Designing a minibinder against an MBL fold metallo-hydrolase

The target was an MBL fold metallo-hydrolase from Eubacteriales.

Target sequence: MSIKVKRYSRGPLGENTYLLTDENTGYKAIIDPGYIGDEVRSEIGDKDNLKFVMLTHGHYDHFYSVEKYLDEYPEVQFVLPKKEIYLFSKNWTQTFGNSAVTCPEADIHVVEGDKIYLGDSVFEFIETPGHTEGGVCIKTGDIVFTGDTLFKLSVGNTSFETGDWETLLYSIKNKLYTLHDDTIIYPGHGASSTIEFEKRANPFV

Starting binder sequence: GDDADEAIERELEEFEELYRELYDFSLREFEFQMEHFGAFDDEAYRRFRRRFRRDFEESLERYRDRLRRRYHQ

Computed backbone of the complex, before any changes:
Amino acid sequence: MSIKVKRYSRGPLGENTYLLTDENTGYKAIIDPGYIGDEVRSEIGDKDNLKFVMLTHGHYDHFYSVEKYLDEYPEVQFVLPKKEIYLFSKNWTQTFGNSAVTCPEADIHVVEGDKIYLGDSVFEFIETPGHTEGGVCIKTGDIVFTGDTLFKLSVGNTSFETGDWETLLYSIKNKLYTLHDDTIIYPGHGASSTIEFEKRANPFV
Amino acid sequence: GDDADEAIERELEEFEELYRELYDFSLREFEFQMEHFGAFDDEAYRRFRRRFRRDFEESLERYRDRLRRRYHQ
């Protein structure tokens, strides 16, 4: 089975949105729909083909367009890591205000080891806290979407109150560096990489 | 030897550049999140900088030790 991956880097932080196609069925999923325009809609085509919108974590640049896709695509289900719900509570402030960030309610909440099927392709969720408390990586075959946990020659920011440096390093070493060496990394920002390359060359881990 | 020490120093310079890039990106991310979720606050900014500097110092020492093992094994 193969997944076709298309990356769209948009917005003030260059956040990567990924459009995924299960090549056997033509069914599509979006990971981290940020500041994306009509180009993604053209690639989706038939509105019934978009089955999932999935988040790696609950930061605004990664979920900017979630509501738009839920409103426009009748088959789509919204997938959120269960441990990221706190970022969307009206009783929680991320740093300084009393505002809660709002996003549509998710249809599916995932935890470590959960699986979601896009046609014949399988997505497995790996809990990788550190950038946020409930962030996940999303694995399918020899591909992992790392959100803001691991970047090419870099790592996610942990200096928010909800982040932790040692937790992030533990997640990378014990959850990602244990994957097959040829696994392709698709990060939340910047260029793709591989597990082998980051194990050998990443100076932060 | 002298060649190993020079190689280590070059890699540490590259590390400092990569860390500077990480800091710059992390600062933009911090400002972006503060703009959308709350007011920018001098105390939060100072906490961000303290945590980042602490983590930098630890990362530098770990990487230096890795380089010494690589070039002196």
């Amino acid at each position: 089975m193969s997944i076709k991956v298309k990356r769209y880097s948009r917005g003030p932080l260059g956040e990567n949105t990924y459009l995924l196609t299960d090549e056997n069925t033509g069914y599509k999923a979006i990971i981290d729909p940020g500041y994306i325009g009509d180009e993604v809609r053209s690639e989706i085509g038939d509105k019934d083909n978009l089955k999932f919108v999935m988040l790696t974590h609950g930061h605004y640049d990664h979920f900017y367009s979630v509501e738009k896709y839920l409103d426009e695509y009748p088959e789509v289900q919204f997938v959120l890591p269960k441990k990221e719900i706190y970022l969307f509570s009206k009783n929680w402030t991320q740093t300084f205000g009393n505002s809660a960030v709002t996003c549509p309610e998710a249809d599916i909440h995932v935890v470590e080891g959960d699986k979601i099927y896009l046609g014949d392709s399988v997505f497995e969720f790996i809990e990788t806290p550190g950038h946020t408390e409930g962030g996940v990586c999303i694995k399918t075959g020899d591909i992992v979407f790392t959100g803001d946990t691991l970047f090419k020659l870099s790592v996610g920011n942990t200096s928010f109150e909800t982040g932790d440096w040692e937790t992030l390093l533990y997640s990378i070493k014990n959850k990602l560096y244990t994957l097959h060496d040829d696994t392709i990394i698709y990060p939340g920002h910047g260029a793709s990489s591989t597990i082998e390359f980051e194990k050998r060359a990443n100076p932060f881990v | 030897g002298d060649d190993a020490d020079e190689a280590i120093e070059r890699e540490l310079e590259e590390f400092e550049e990569l860390y500077r890039e990480l800091y710059d990106f992390s600062l933009r991310e911090f400002e972006f999140q503060m703009e959308h979720f709350g007011a920018f606050d001098d105390e939060a900014y100072r906490r961000f900088r303290r945590r980042f500097r602490r983590d930098f110092e630890e990362s530098l020492e770990r990487y230096r030790d890795r380089l010494r093992r690589r070039y002196h094994q």

All structures and binding outcomes here were computed, and none was tested by experiment.

The first candidate made the binder changes L22Y and H36M. L22 had packed against target V155 and F204, and H36 against target Y60. With these changes the binder was predicted to bind more strongly, and it became the working design. M36 still met Y60, while Y22 added target G156 and N157, hydrogen bonding to the G156 backbone. Tyrosine's reach and polar tip probably suited this loop, although neither change was tested alone.

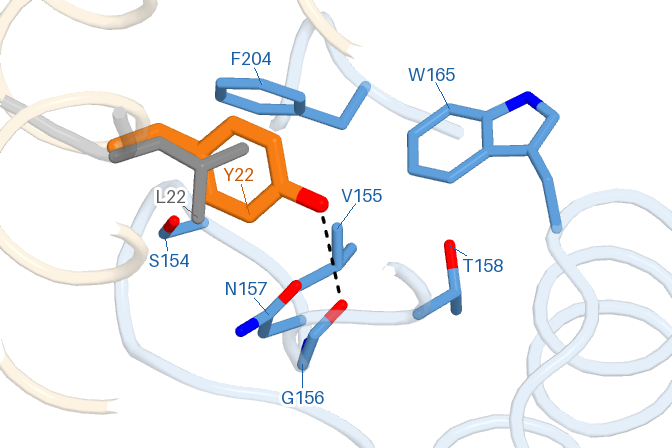
L22Y near target V155, G156, N157 and F204, with the old side chain gray, the new one orange and target residues blue. Here and below, any dashes link polar atoms that lie close in one sampled model; some don't hold up in repeat predictions, and the text doesn't count them.

The next candidate carried F25T and R66M. F25 had rested on target H189, and R66 had hydrogen bonded to the backbone of target N202 and V205. The predicted grip loosened. Neither replacement held a steady contact, plausibly because threonine was too short and methionine lacked arginine's hydrogen bond donors.

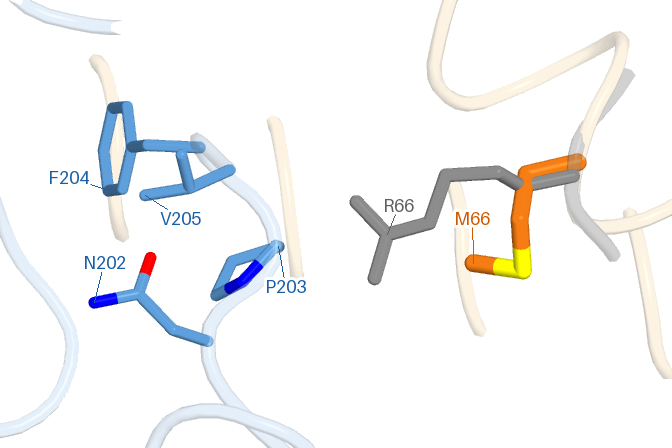
R66M beside target residues N202 to V205.

M34K and R66L altered a position with no steady target contact and the same backbone-bonding arginine. Binding was predicted to weaken relative to the working design. Neither new residue engaged the target, and binder E29 and Q33 lost hydrogen bonds. Leucine's inability to bond to backbone carbonyls offered one explanation.

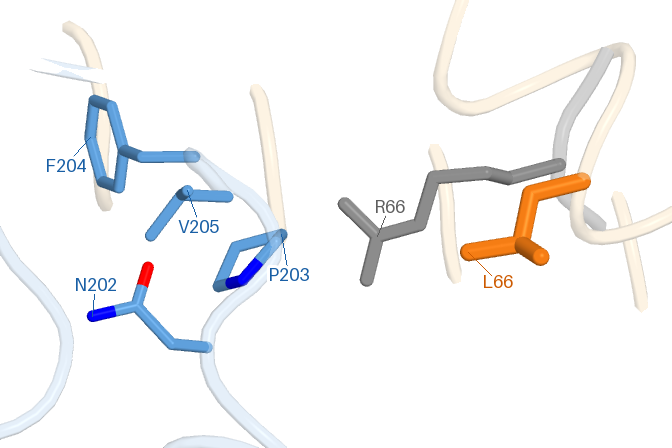
R66L beside target residues N202 to V205.

F15E and Y22L replaced two aromatics: F15 had packed on target P203 and F204, and Y22 had spanned target V155 to N157 and F204. Computed binding was far weaker. E15 kept only P203, L22 kept only F204, and binder R66 lost its backbone bonds. Placing a charge on a nonpolar patch while removing the tyrosine's hydrogen bond probably compounded the damage.

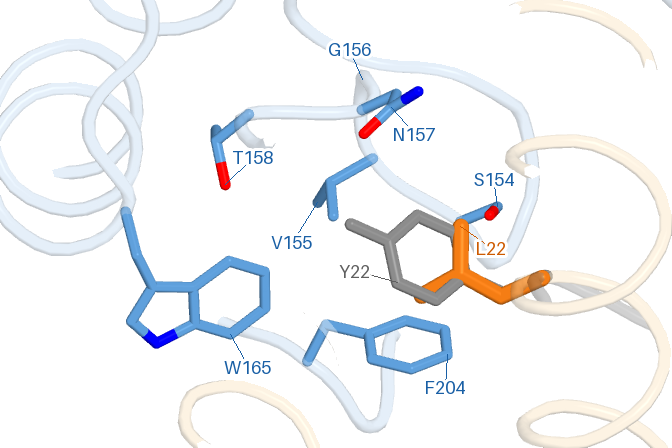
Y22L near target V155, G156, N157 and F204.

In the L18T and Y63L candidate, L18 had lain against target P203 and F204, and Y63 against P203. This variant was expected to be less able to bind. T18 retained both partners, but L63 lost steady contact and binder R66 released target V205. Smaller side chains presumably covered the patch less well.

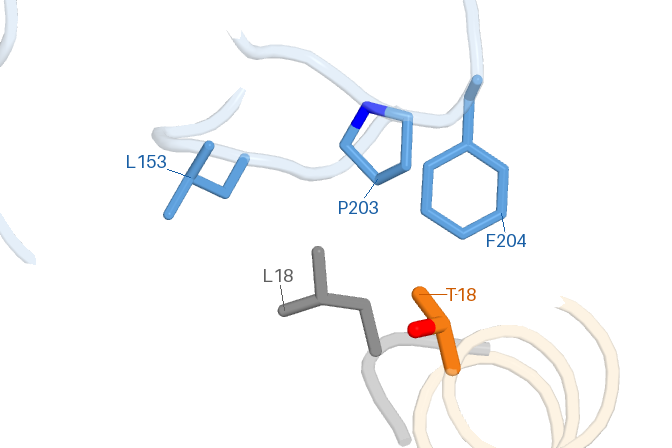
L18T near target L153, P203 and F204.

F25S and E29N came next. F25 had touched target H189, while E29 had packed on target L13 and F160 and hydrogen bonded to H131 and N157, despite the nearby negative charge of D148. So changed, the binder was predicted to bind far less strongly. S25 made no steady contact, and N29 kept the packing without the hydrogen bonds. Both were probably too short for this histidine-lined site.

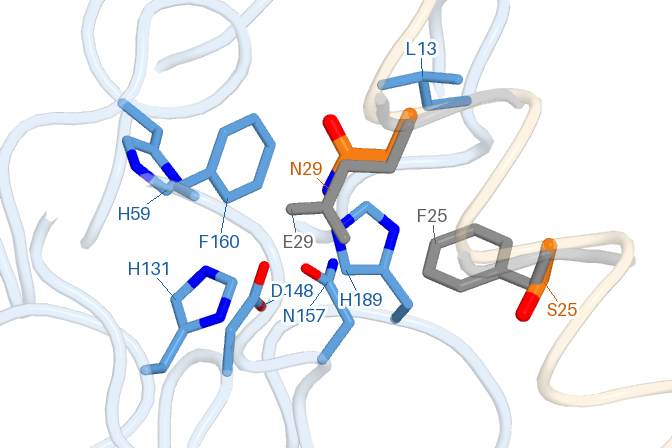
E29N and F25S near target L13, H131, N157, F160 and H189.

Another candidate combined E29P with R62W, replacing that hydrogen-bonding glutamate and an arginine that only grazed target W165, E166 and L169. Its modelled grip was loosened. W62 gained packing on target P203, F204 and V205, but P29 retained only F160. The lost hydrogen bonds, and proline's tendency to disturb helices, may have outweighed the gain.

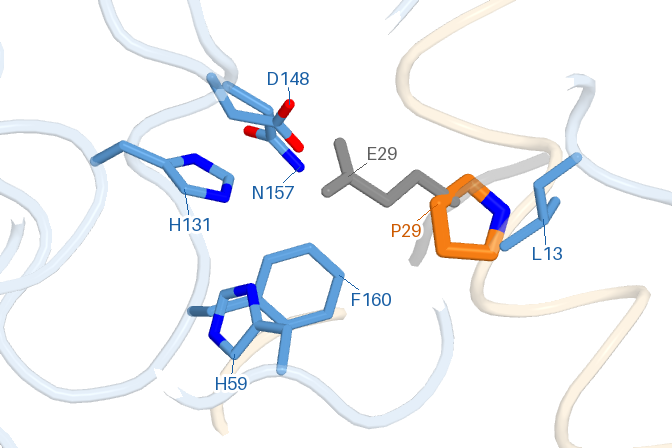
E29P near target L13, H131, N157 and F160.

L18A and Y63I changed two residues that had shared target P203, with L18 also meeting F204. The prediction was weakened binding. A18 still reached both, I63 hardly met P203, and binder R66 lost its backbone bonds. A new hydrogen bond from binder S59 to target W165 apparently could not offset the thinner packing.

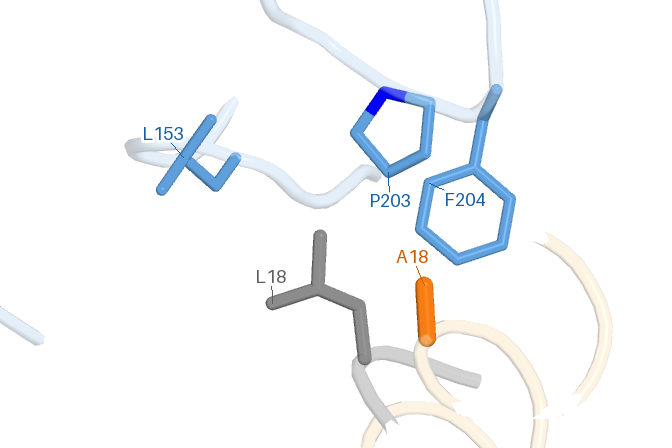
L18A near target L153, P203 and F204.

M36F and F37Q replaced the methionine on target Y60 and the phenylalanine on target F96. Computed binding was essentially unaltered, and the working design was kept. F36 covered target Y60, F96 and S99, whereas Q37 only brushed the surface and binder E29 and Q33 lost hydrogen bonds. Gains and losses may have cancelled.

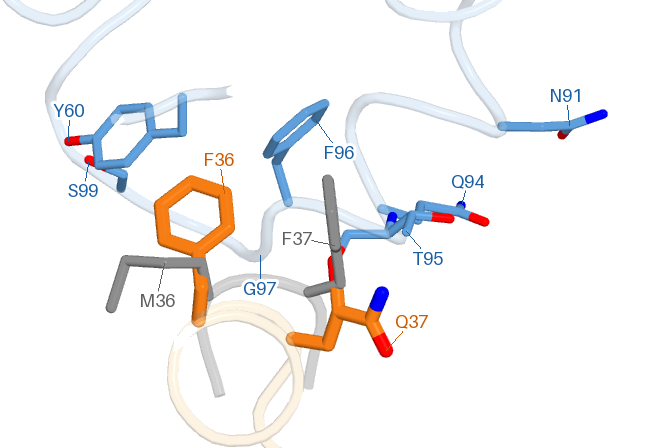
F37Q and M36F near target Y60, Q94, F96 and S99.

The following candidate carried F37L and D55V. F37 had packed on target F96, and D55 had lacked a steady partner. The variant was predicted to be better able to bind, and it became the working design. L37 settled against target W92 and V55 against target W165, while binder R28 gained contacts with target P12 and L13. Nonpolar side chains likely suited both tryptophans, although the credit could not be divided.

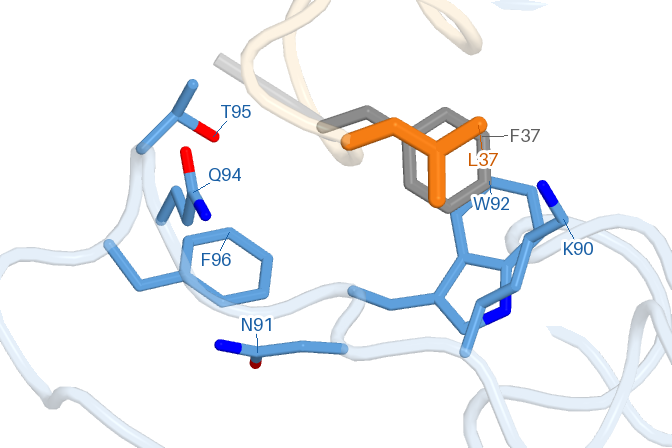
F37L near target W92, Q94 and F96.

L18I and F25Y were conservative changes to the leucine on target P203 and F204 and the phenylalanine then on target L13 and H189. With them, the binder was predicted to bind far less strongly. I18 kept its partners, and Y25 gained a hydrogen bond to H189 but lost L13. Binder R28 and M36 also lost some packing. These modest differences did not explain so large a decline.

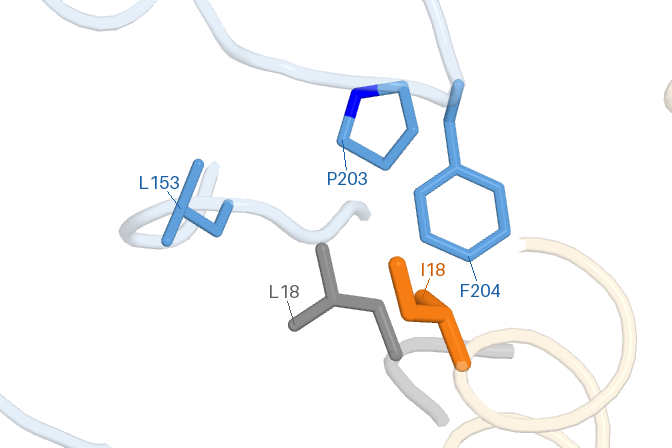
L18I near target L153, P203 and F204.

S26N and Q33N were then tried together. S26 had packed on target N157 and bonded to it through its own backbone, while Q33 had packed on target H59 and F160 and hydrogen bonded to D61 and the Y60 backbone. The predicted grip slackened. N26 preserved the serine's contacts, but N33 retained only F160, suggesting that the shorter amide could not reach its polar partners.

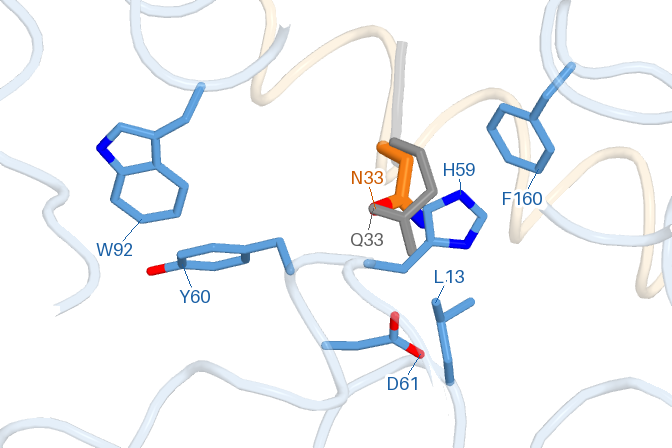
Q33N near target H59, Y60, D61 and F160.

F15V and V55I altered the ring on target P203 and F204 and the valine on target W165. Predicted binding was greatly weakened relative to the working design. I55 stayed on W165, but V15 lost F204, as did binder L18, and binder R28 lost its contacts. Like the earlier glutamate, valine apparently could not replace an aromatic ring at position 15.

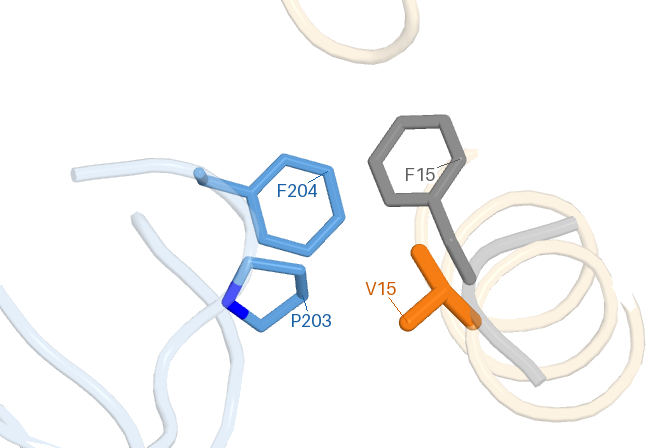
F15V beside target P203 and F204.

In the F30H and R66E candidate, F30 had packed on target S159 and F160, and R66 had bonded to the target N202 backbone. The computation gave far weaker binding. Neither replacement made steady contact, and the binder shifted, drawing F15 off target F204 and L18 off both P203 and F204. Histidine's polarity and glutamate's inability to donate hydrogen bonds may both have contributed.

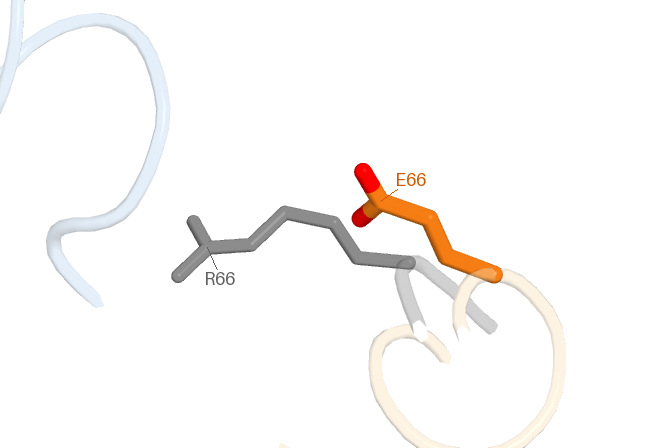
R66E with the old binder laid onto the new pose and no target residue close enough to draw.

S26N and E35G changed the serine on target N157 and a glutamate without steady target contact. This variant was expected to be less able to bind. N26 added hydrogen bonds to N157 and G35 touched nothing steadily, but binder L18, Y22 and Q33 each lost a contact. Glycine may have destabilized the helix, although the L18 and Y22 losses had also accompanied S26N before.

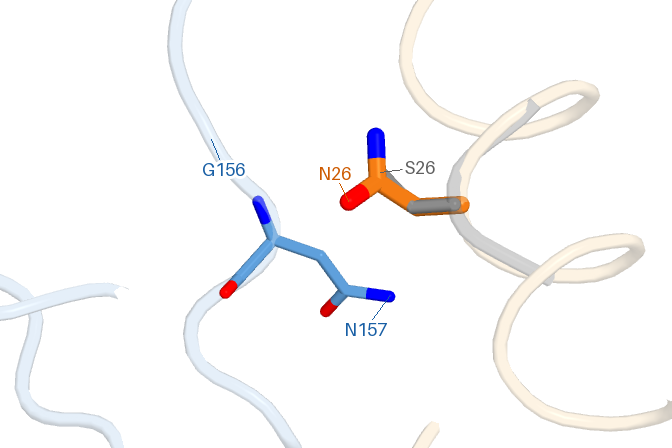
S26N beside target G156 and N157.

The best design overall, predicted to bind better than the start, carried L22Y, H36M, F37L and D55V.

Final binder sequence: GDDADEAIERELEEFEELYREYYDFSLREFEFQMEMLGAFDDEAYRRFRRRFRRVFEESLERYRDRLRRRYHQ

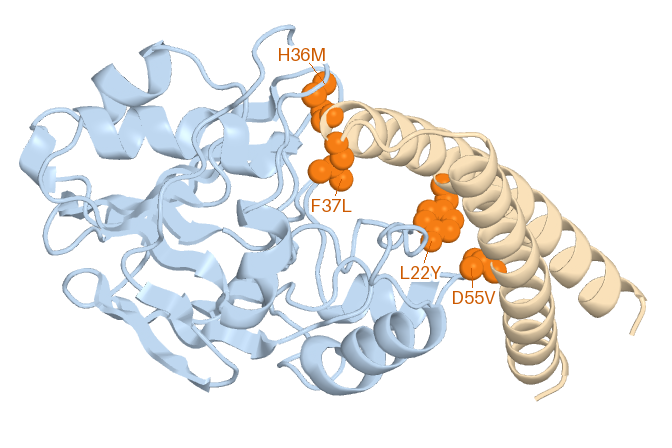
The final complex, with the target pale blue, the binder pale orange and the changed side chains as orange spheres.

Because changes came in pairs, preferences at single positions remained inferences. The predictions favored covering target P203 and F204 with binder F15, L18 and Y63, beside an arginine at 66 that bonded to the target backbone. They favored tyrosine at 22 against the target G156 loop, serine at 26, phenylalanines at 25 and 30, and the long polar side chains of E29 and Q33, which reached target H131 and D61. Nonpolar residues at binder 36, 37 and 55 suited the target's aromatic surfaces. Binder F32 and R51 also made broad contacts but were never varied. The predictions argued against shrinking or charging the buried aromatics, shortening the hydrogen-bonding side chains, placing proline or glycine within the first helix, and assuming that an extra hydrogen bond would improve the whole interface.